# Substitutions in a nanobody against a ChsH2 OB-fold protein

The target is a ChsH2 C-terminal OB-fold domain-containing protein from Eubacteriales, possibly a single domain of it. Its site consists mainly of strands and loops, where aromatic and aliphatic side chains lie among charged ones.

Target sequence: MTKVLKVELPFDLRTSYDNNIFFETAHNEKKFILPYCNSCNQYYWPAGFICQHCGSKDVEWREASGRGKLYSFVEGRFAFHPAIKEYLPIAICTVDLDEGPRVFGRLVNYDDIEKVPYDVPVNLVWLEDEAKGITITGWELEANTEDK

Starting nanobody: QVQLVESGGGSVQAGGSLRLSCAASGKFDFIIVMGWFRQAPGKEREGVAALFEVFGLLYYADSVKGRFTVSLDNAKNTVYLQMNSLKPEDTALYYCAAQTLTTRGGKMYLDPPYWGQGTQVTVSA

All structures and binding effects here are computed, with none measured experimentally. Residues are numbered sequentially along each chain, not by an antibody scheme. Every substitution is in the nanobody, and each variant is compared with the reference, the best design so far.

## L58T

In CDR2, L58 lies against target D12 and R14 and forms a backbone hydrogen bond with D12. What does a smaller, polar threonine do here?

Prediction: Binding is about the same, so the reference stays. T58 keeps the hydrogen bond and the contact with target R14, which may matter more than leucine's bulk.

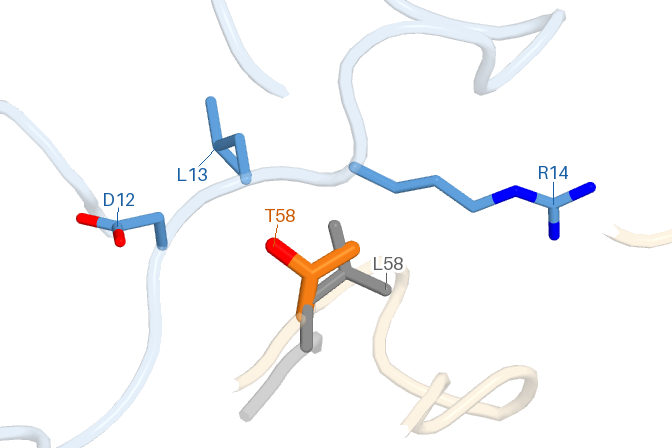
L58T beside target D12, L13 and R14, with the old side chain gray, the new one orange and target residues blue. Throughout, dashed lines are the polar contacts of just the one model drawn; a bond that most other predictions lack is treated as absent in the text.

## L110V

L110 in CDR3 touches target V74 and G76. What follows from shortening it to valine?

Prediction: The effect is neutral, and leucine is retained. V110 still reaches target V74 but not G76, suggesting that the latter contact contributes little.

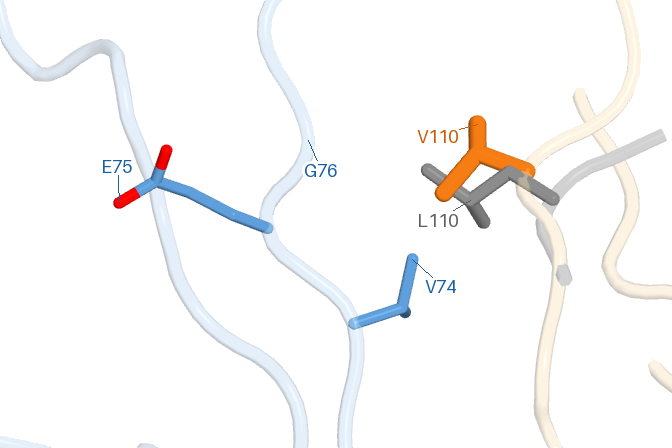
L110V with target V74, E75 and G76.

## F52G, G56D, L58H and Y59K

Within CDR2, F52 touches target F11 and I84, while Y59 meets target H81 and A83. G56 and L58 bond to the target backbone at R14 and D12, respectively. How does replacing all four play out?

Prediction: Binding is far weaker, and the variant is dropped. It cannot be placed reliably on the target, so its contacts are unknown. Losing two aromatic rings while adding charges plausibly disrupts CDR2's fit, but no single substitution can be blamed.

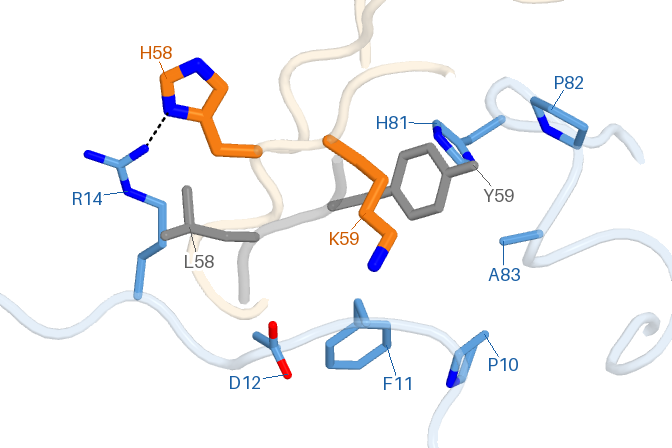
Y59K and L58H, with target residues including F11, D12, R14 and H81.

## F55L and Y59W

F55 in CDR2 rests against target I92, G105 and R106, and Y59 against target H81 and A83. What if the first shrinks and the second grows?

Prediction: The effect is positive, and both substitutions enter the reference. L55 keeps target I92 and G105, while W59 touches target F11 and H81. Leucine may fit its patch more easily, or tryptophan may suit its aromatic neighbours; this variant cannot separate the two.

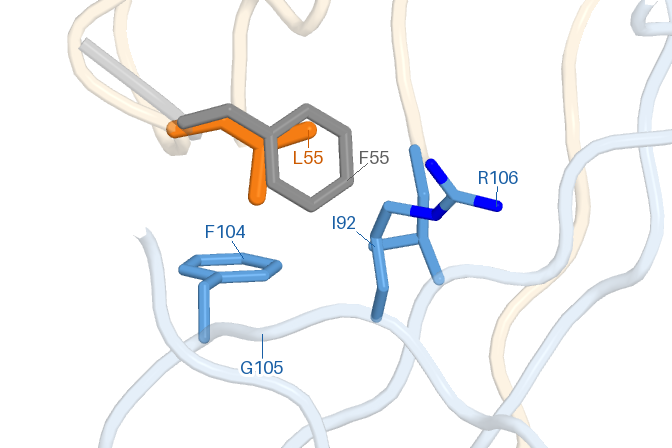
F55L among target I92, F104, G105 and R106.

## F28Y, V33L, L58I and G106K

In CDR1, F28 has no lasting target contact, and V33 touches target F78 and F80. L58 sits along target D12, L13 and R14, while G106 in CDR3 only grazes target Y71, S72 and Y118. How do these substitutions fare together?

Prediction: Binding is stronger, and all four are carried forward. K106 lies against target Y71 and Y118, makes a backbone hydrogen bond to S72 and forms a salt bridge with D119. L33 meets target F80 and H81, I58 keeps the bond to target D12, and Y28 remains unengaged. Lysine's new contacts offer a plausible explanation, though its contribution is not isolated.

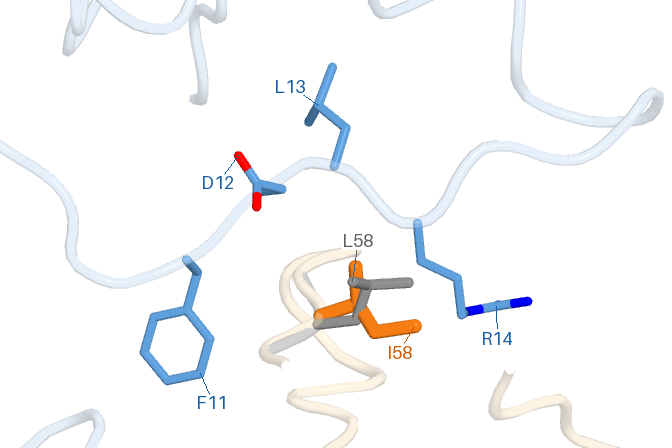
L58I alongside target F11, D12, L13 and R14.

## P112E

P112 in CDR3 makes no persistent contact with the target. Does a negative charge here matter?

Prediction: Binding is essentially unchanged, and proline stays. E112 finds no steady partner either, which probably explains the indifference.

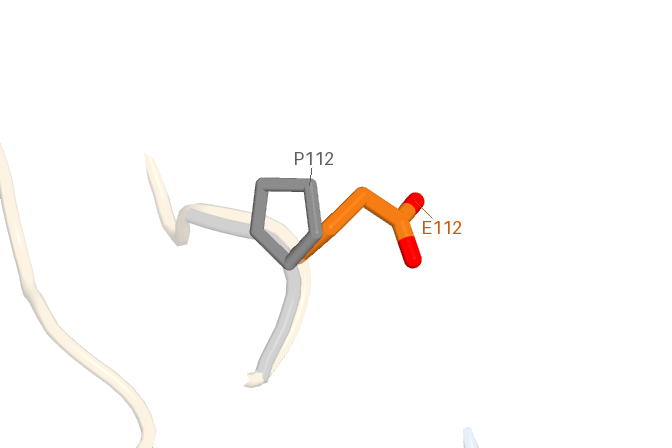
P112E, with no target residue near enough to show.

## I58T

I58 touches target D12 and R14 and bonds to the backbone of D12. How does threonine compare in this reference?

Prediction: There is no clear effect, so I58 remains. T58 preserves the backbone bond and the contact with target R14. Isoleucine itself therefore seems unnecessary for the earlier gain.

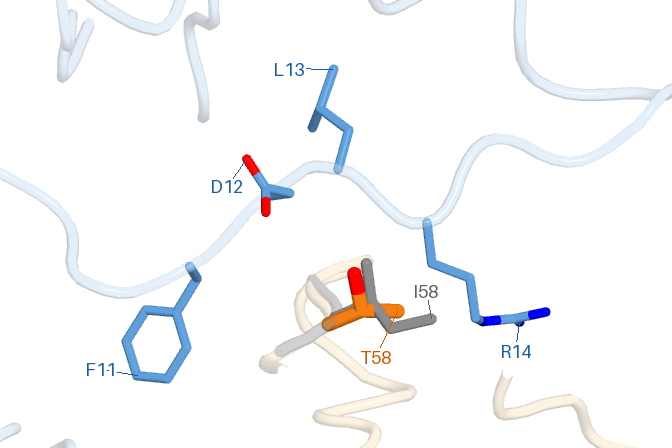
I58T next to target F11, D12, L13 and R14.

## W59Y

W59 contacts target F11, H81 and A83. What happens when it returns to tyrosine?

Prediction: Binding holds about level, and the reference keeps W59. Y59 also reaches target F11 and H81, so either ring appears adequate. This hints that F55L mattered more in the earlier pair, although the surrounding sequence has since changed.

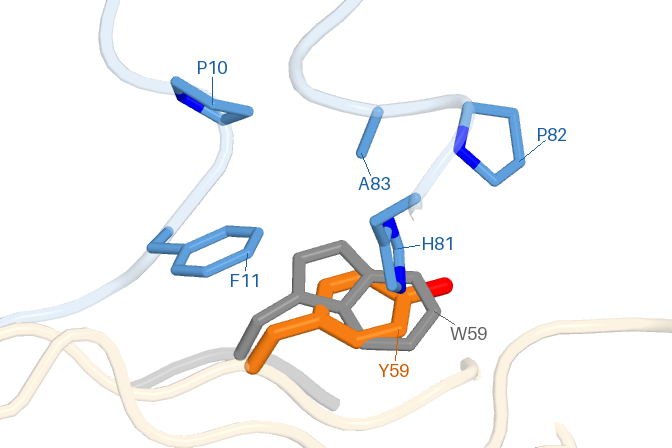
W59Y with target P10, F11, H81, P82 and A83.

## P113D

P113 in CDR3 leans on target F80. What is the effect of aspartate in its place?

Prediction: The effect is neutral, and the substitution is not kept. D113 has no stable target contact, suggesting that proline's contact with target F80 is dispensable.

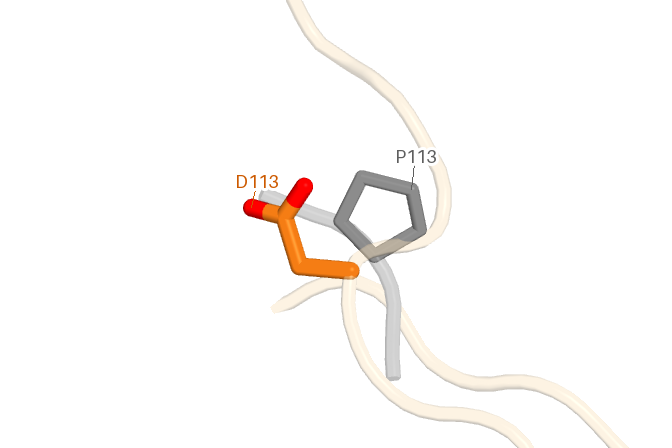
P113D, with the old binder overlaid on the new pose and no target residue close enough to draw.

## G56Y

G56 in CDR2 engages target R14 through a backbone hydrogen bond. What comes of adding a large aromatic side chain?

Prediction: Binding becomes stronger, and Y56 joins the reference. The backbone bond survives, while the ring settles against target F23 and W45, with a hydrogen bond to W45. Tyrosine likely fills aromatic space that glycine leaves empty.

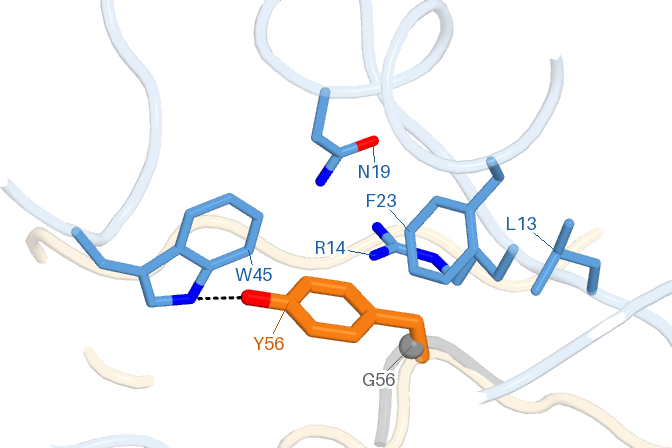
G56Y among target L13, R14, N19, F23 and W45.

## L51M, I58P, L110F and P113L

In CDR2, L51 touches target R14, and I58 target D12 and R14. In CDR3, L110 meets target V74, and P113 target F80. What results from altering both loops?

Prediction: The effect is negative, and the reference stands. F110 spreads across target V74, G76, F78, F80 and I92, but the nanobody shifts. M51 and L113 only brush their partners, and Y56 loses its backbone bond to target R14, although P58 keeps the one to target D12. The disturbed CDR2 fit may outweigh the added contacts, with no single cause established.

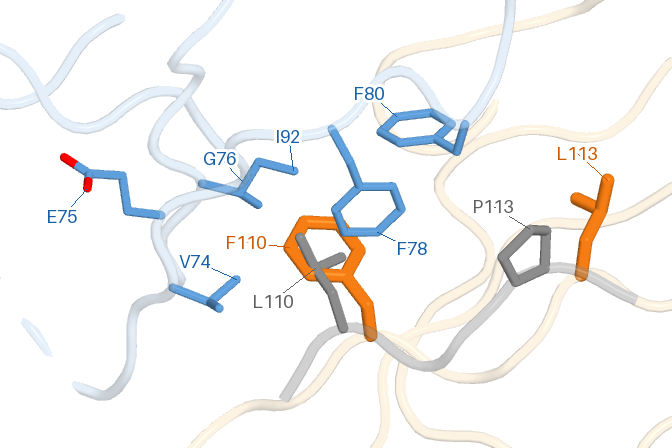
L110F and P113L, with target residues including V74, F78, F80 and I92.

## M108P

M108 in CDR3 lies along target strand residues S72, F73 and V74. How does rigid proline compare with flexible methionine?

Prediction: Proline gives stronger binding and is carried forward. P108 touches target F73, I113 and E114 and forms a backbone hydrogen bond with target E75. Elsewhere, nanobody framework residue G47 gains a backbone bond with target F80. Proline may hold CDR3 in a shape suited to pairing with the strand.

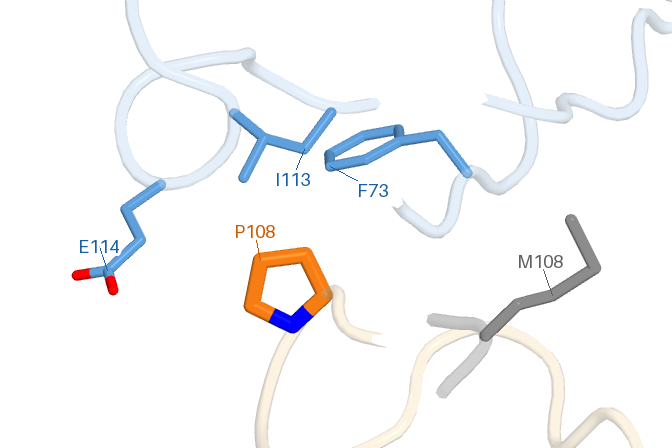
M108P near target F73, I113 and E114, with the old binder overlaid on the new pose.

## I58D and Y109S

I58 adjoins target D12 and R14. Y109 in CDR3 contacts target E75, R77, I113 and E114, with a hydrogen bond to E114. What do aspartate and serine do at these positions?

Prediction: Binding is weaker, and neither is adopted. D58 forms a salt bridge with target R14 but also sits near the negative charge of target D12. S109 retains only the hydrogen bond. Charge repulsion, loss of the ring's contacts or both could be responsible.

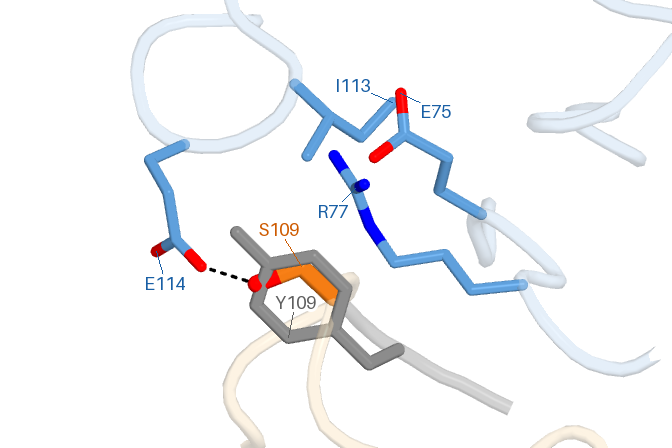
Y109S with target E75, R77, I113 and E114.

## F52Y

F52 in CDR2 now touches target F11 and F80. Does adding a hydroxyl make a difference?

Prediction: Binding is much the same, leaving F52 in place. Y52 keeps target F11 and exchanges F80 for I92, apparently an even trade.

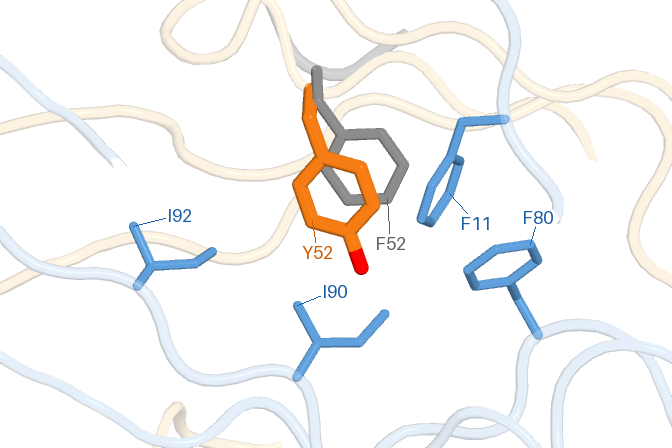
F52Y among target F11, F80, I90 and I92.

## Y56W, L57I, L101F and P113A

Y56 meets target F23 and W45, and L57 target F11 and I136. In CDR3, L101 touches target V74 and F104, and P113 target F78. How does this combination perform?

Prediction: The combined effect is negative, so none is kept. W56 retains its aromatic neighbours without the hydrogen bond to target W45, and I57 loses target I136. F101 reaches more of the target's strands and A113 meets target F80, but nanobody G47 loses its bond to F80. The lost hydrogen bonds may cost more than the extra bulk supplies, though the individual effects are unresolved.

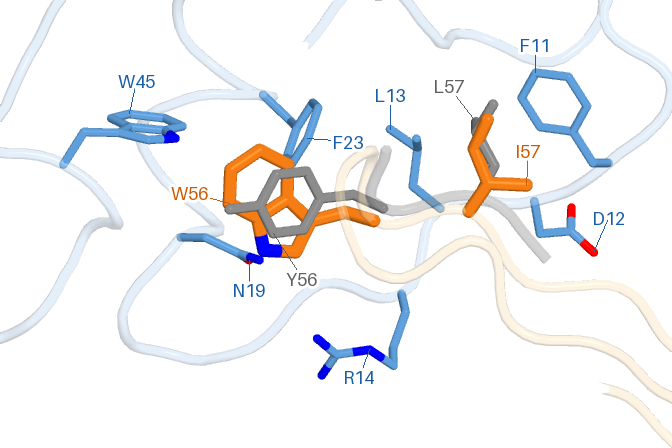
Y56W and L57I, with target residues including F11, R14, F23 and W45.

## The final design

The best design is the reference established by M108P. It carries F28Y, V33L, F55L, G56Y, L58I, Y59W, G106K and M108P. Its predicted binding is far stronger than the starting nanobody's, and its interface is modelled with confidence.

Final sequence: QVQLVESGGGSVQAGGSLRLSCAASGKYDFIILMGWFRQAPGKEREGVAALFEVLYLIWYADSVKGRFTVSLDNAKNTVYLQMNSLKPEDTALYYCAAQTLTTRGKKPYLDPPYWGQGTQVTVSA

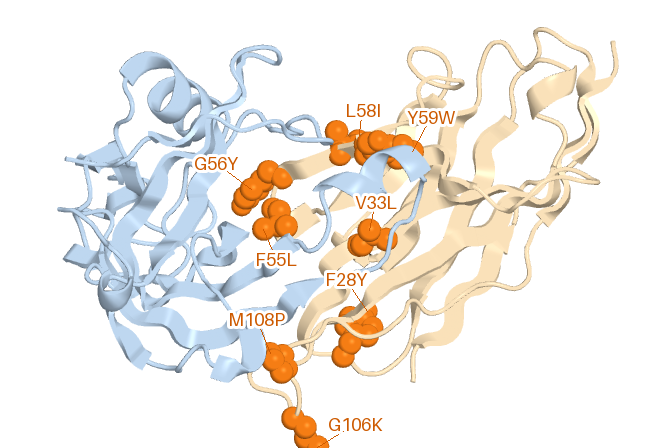
The final complex, with the target pale blue, the binder pale orange and side chains that differ from the start as orange spheres.

## What does this target want from a binder?

The predictions favor a CDR2 whose backbone bonds to target D12 and R14, with binder E53 pairing with R14's charge. Tyrosine at binder position 56, against target F23 and W45, helps on its own. Position 52 accepts phenylalanine or tyrosine, 59 tyrosine or tryptophan, and 58 leucine, isoleucine or threonine. Leucines at 55 and 57 cover hydrophobic target surface.

In CDR3, the predictions favor proline at 108, the other substitution that helps alone. Beside it, Y109 spans target E75, R77, I113 and E114, and a modest aliphatic residue suffices at 110. Binder L33 and F37 cover target F80, while binder F30, I32, V54 and L101 surround target F104. A positive side chain near target D119 also looks suitable, although in the final model binder R104 supplies that salt bridge in place of K106.

The combinations to avoid are those that strip aromatic rings from the interface while adding charge to CDR2, or that add bulk at the expense of hydrogen bonds. Wider contact from one side chain does not by itself mean stronger predicted binding.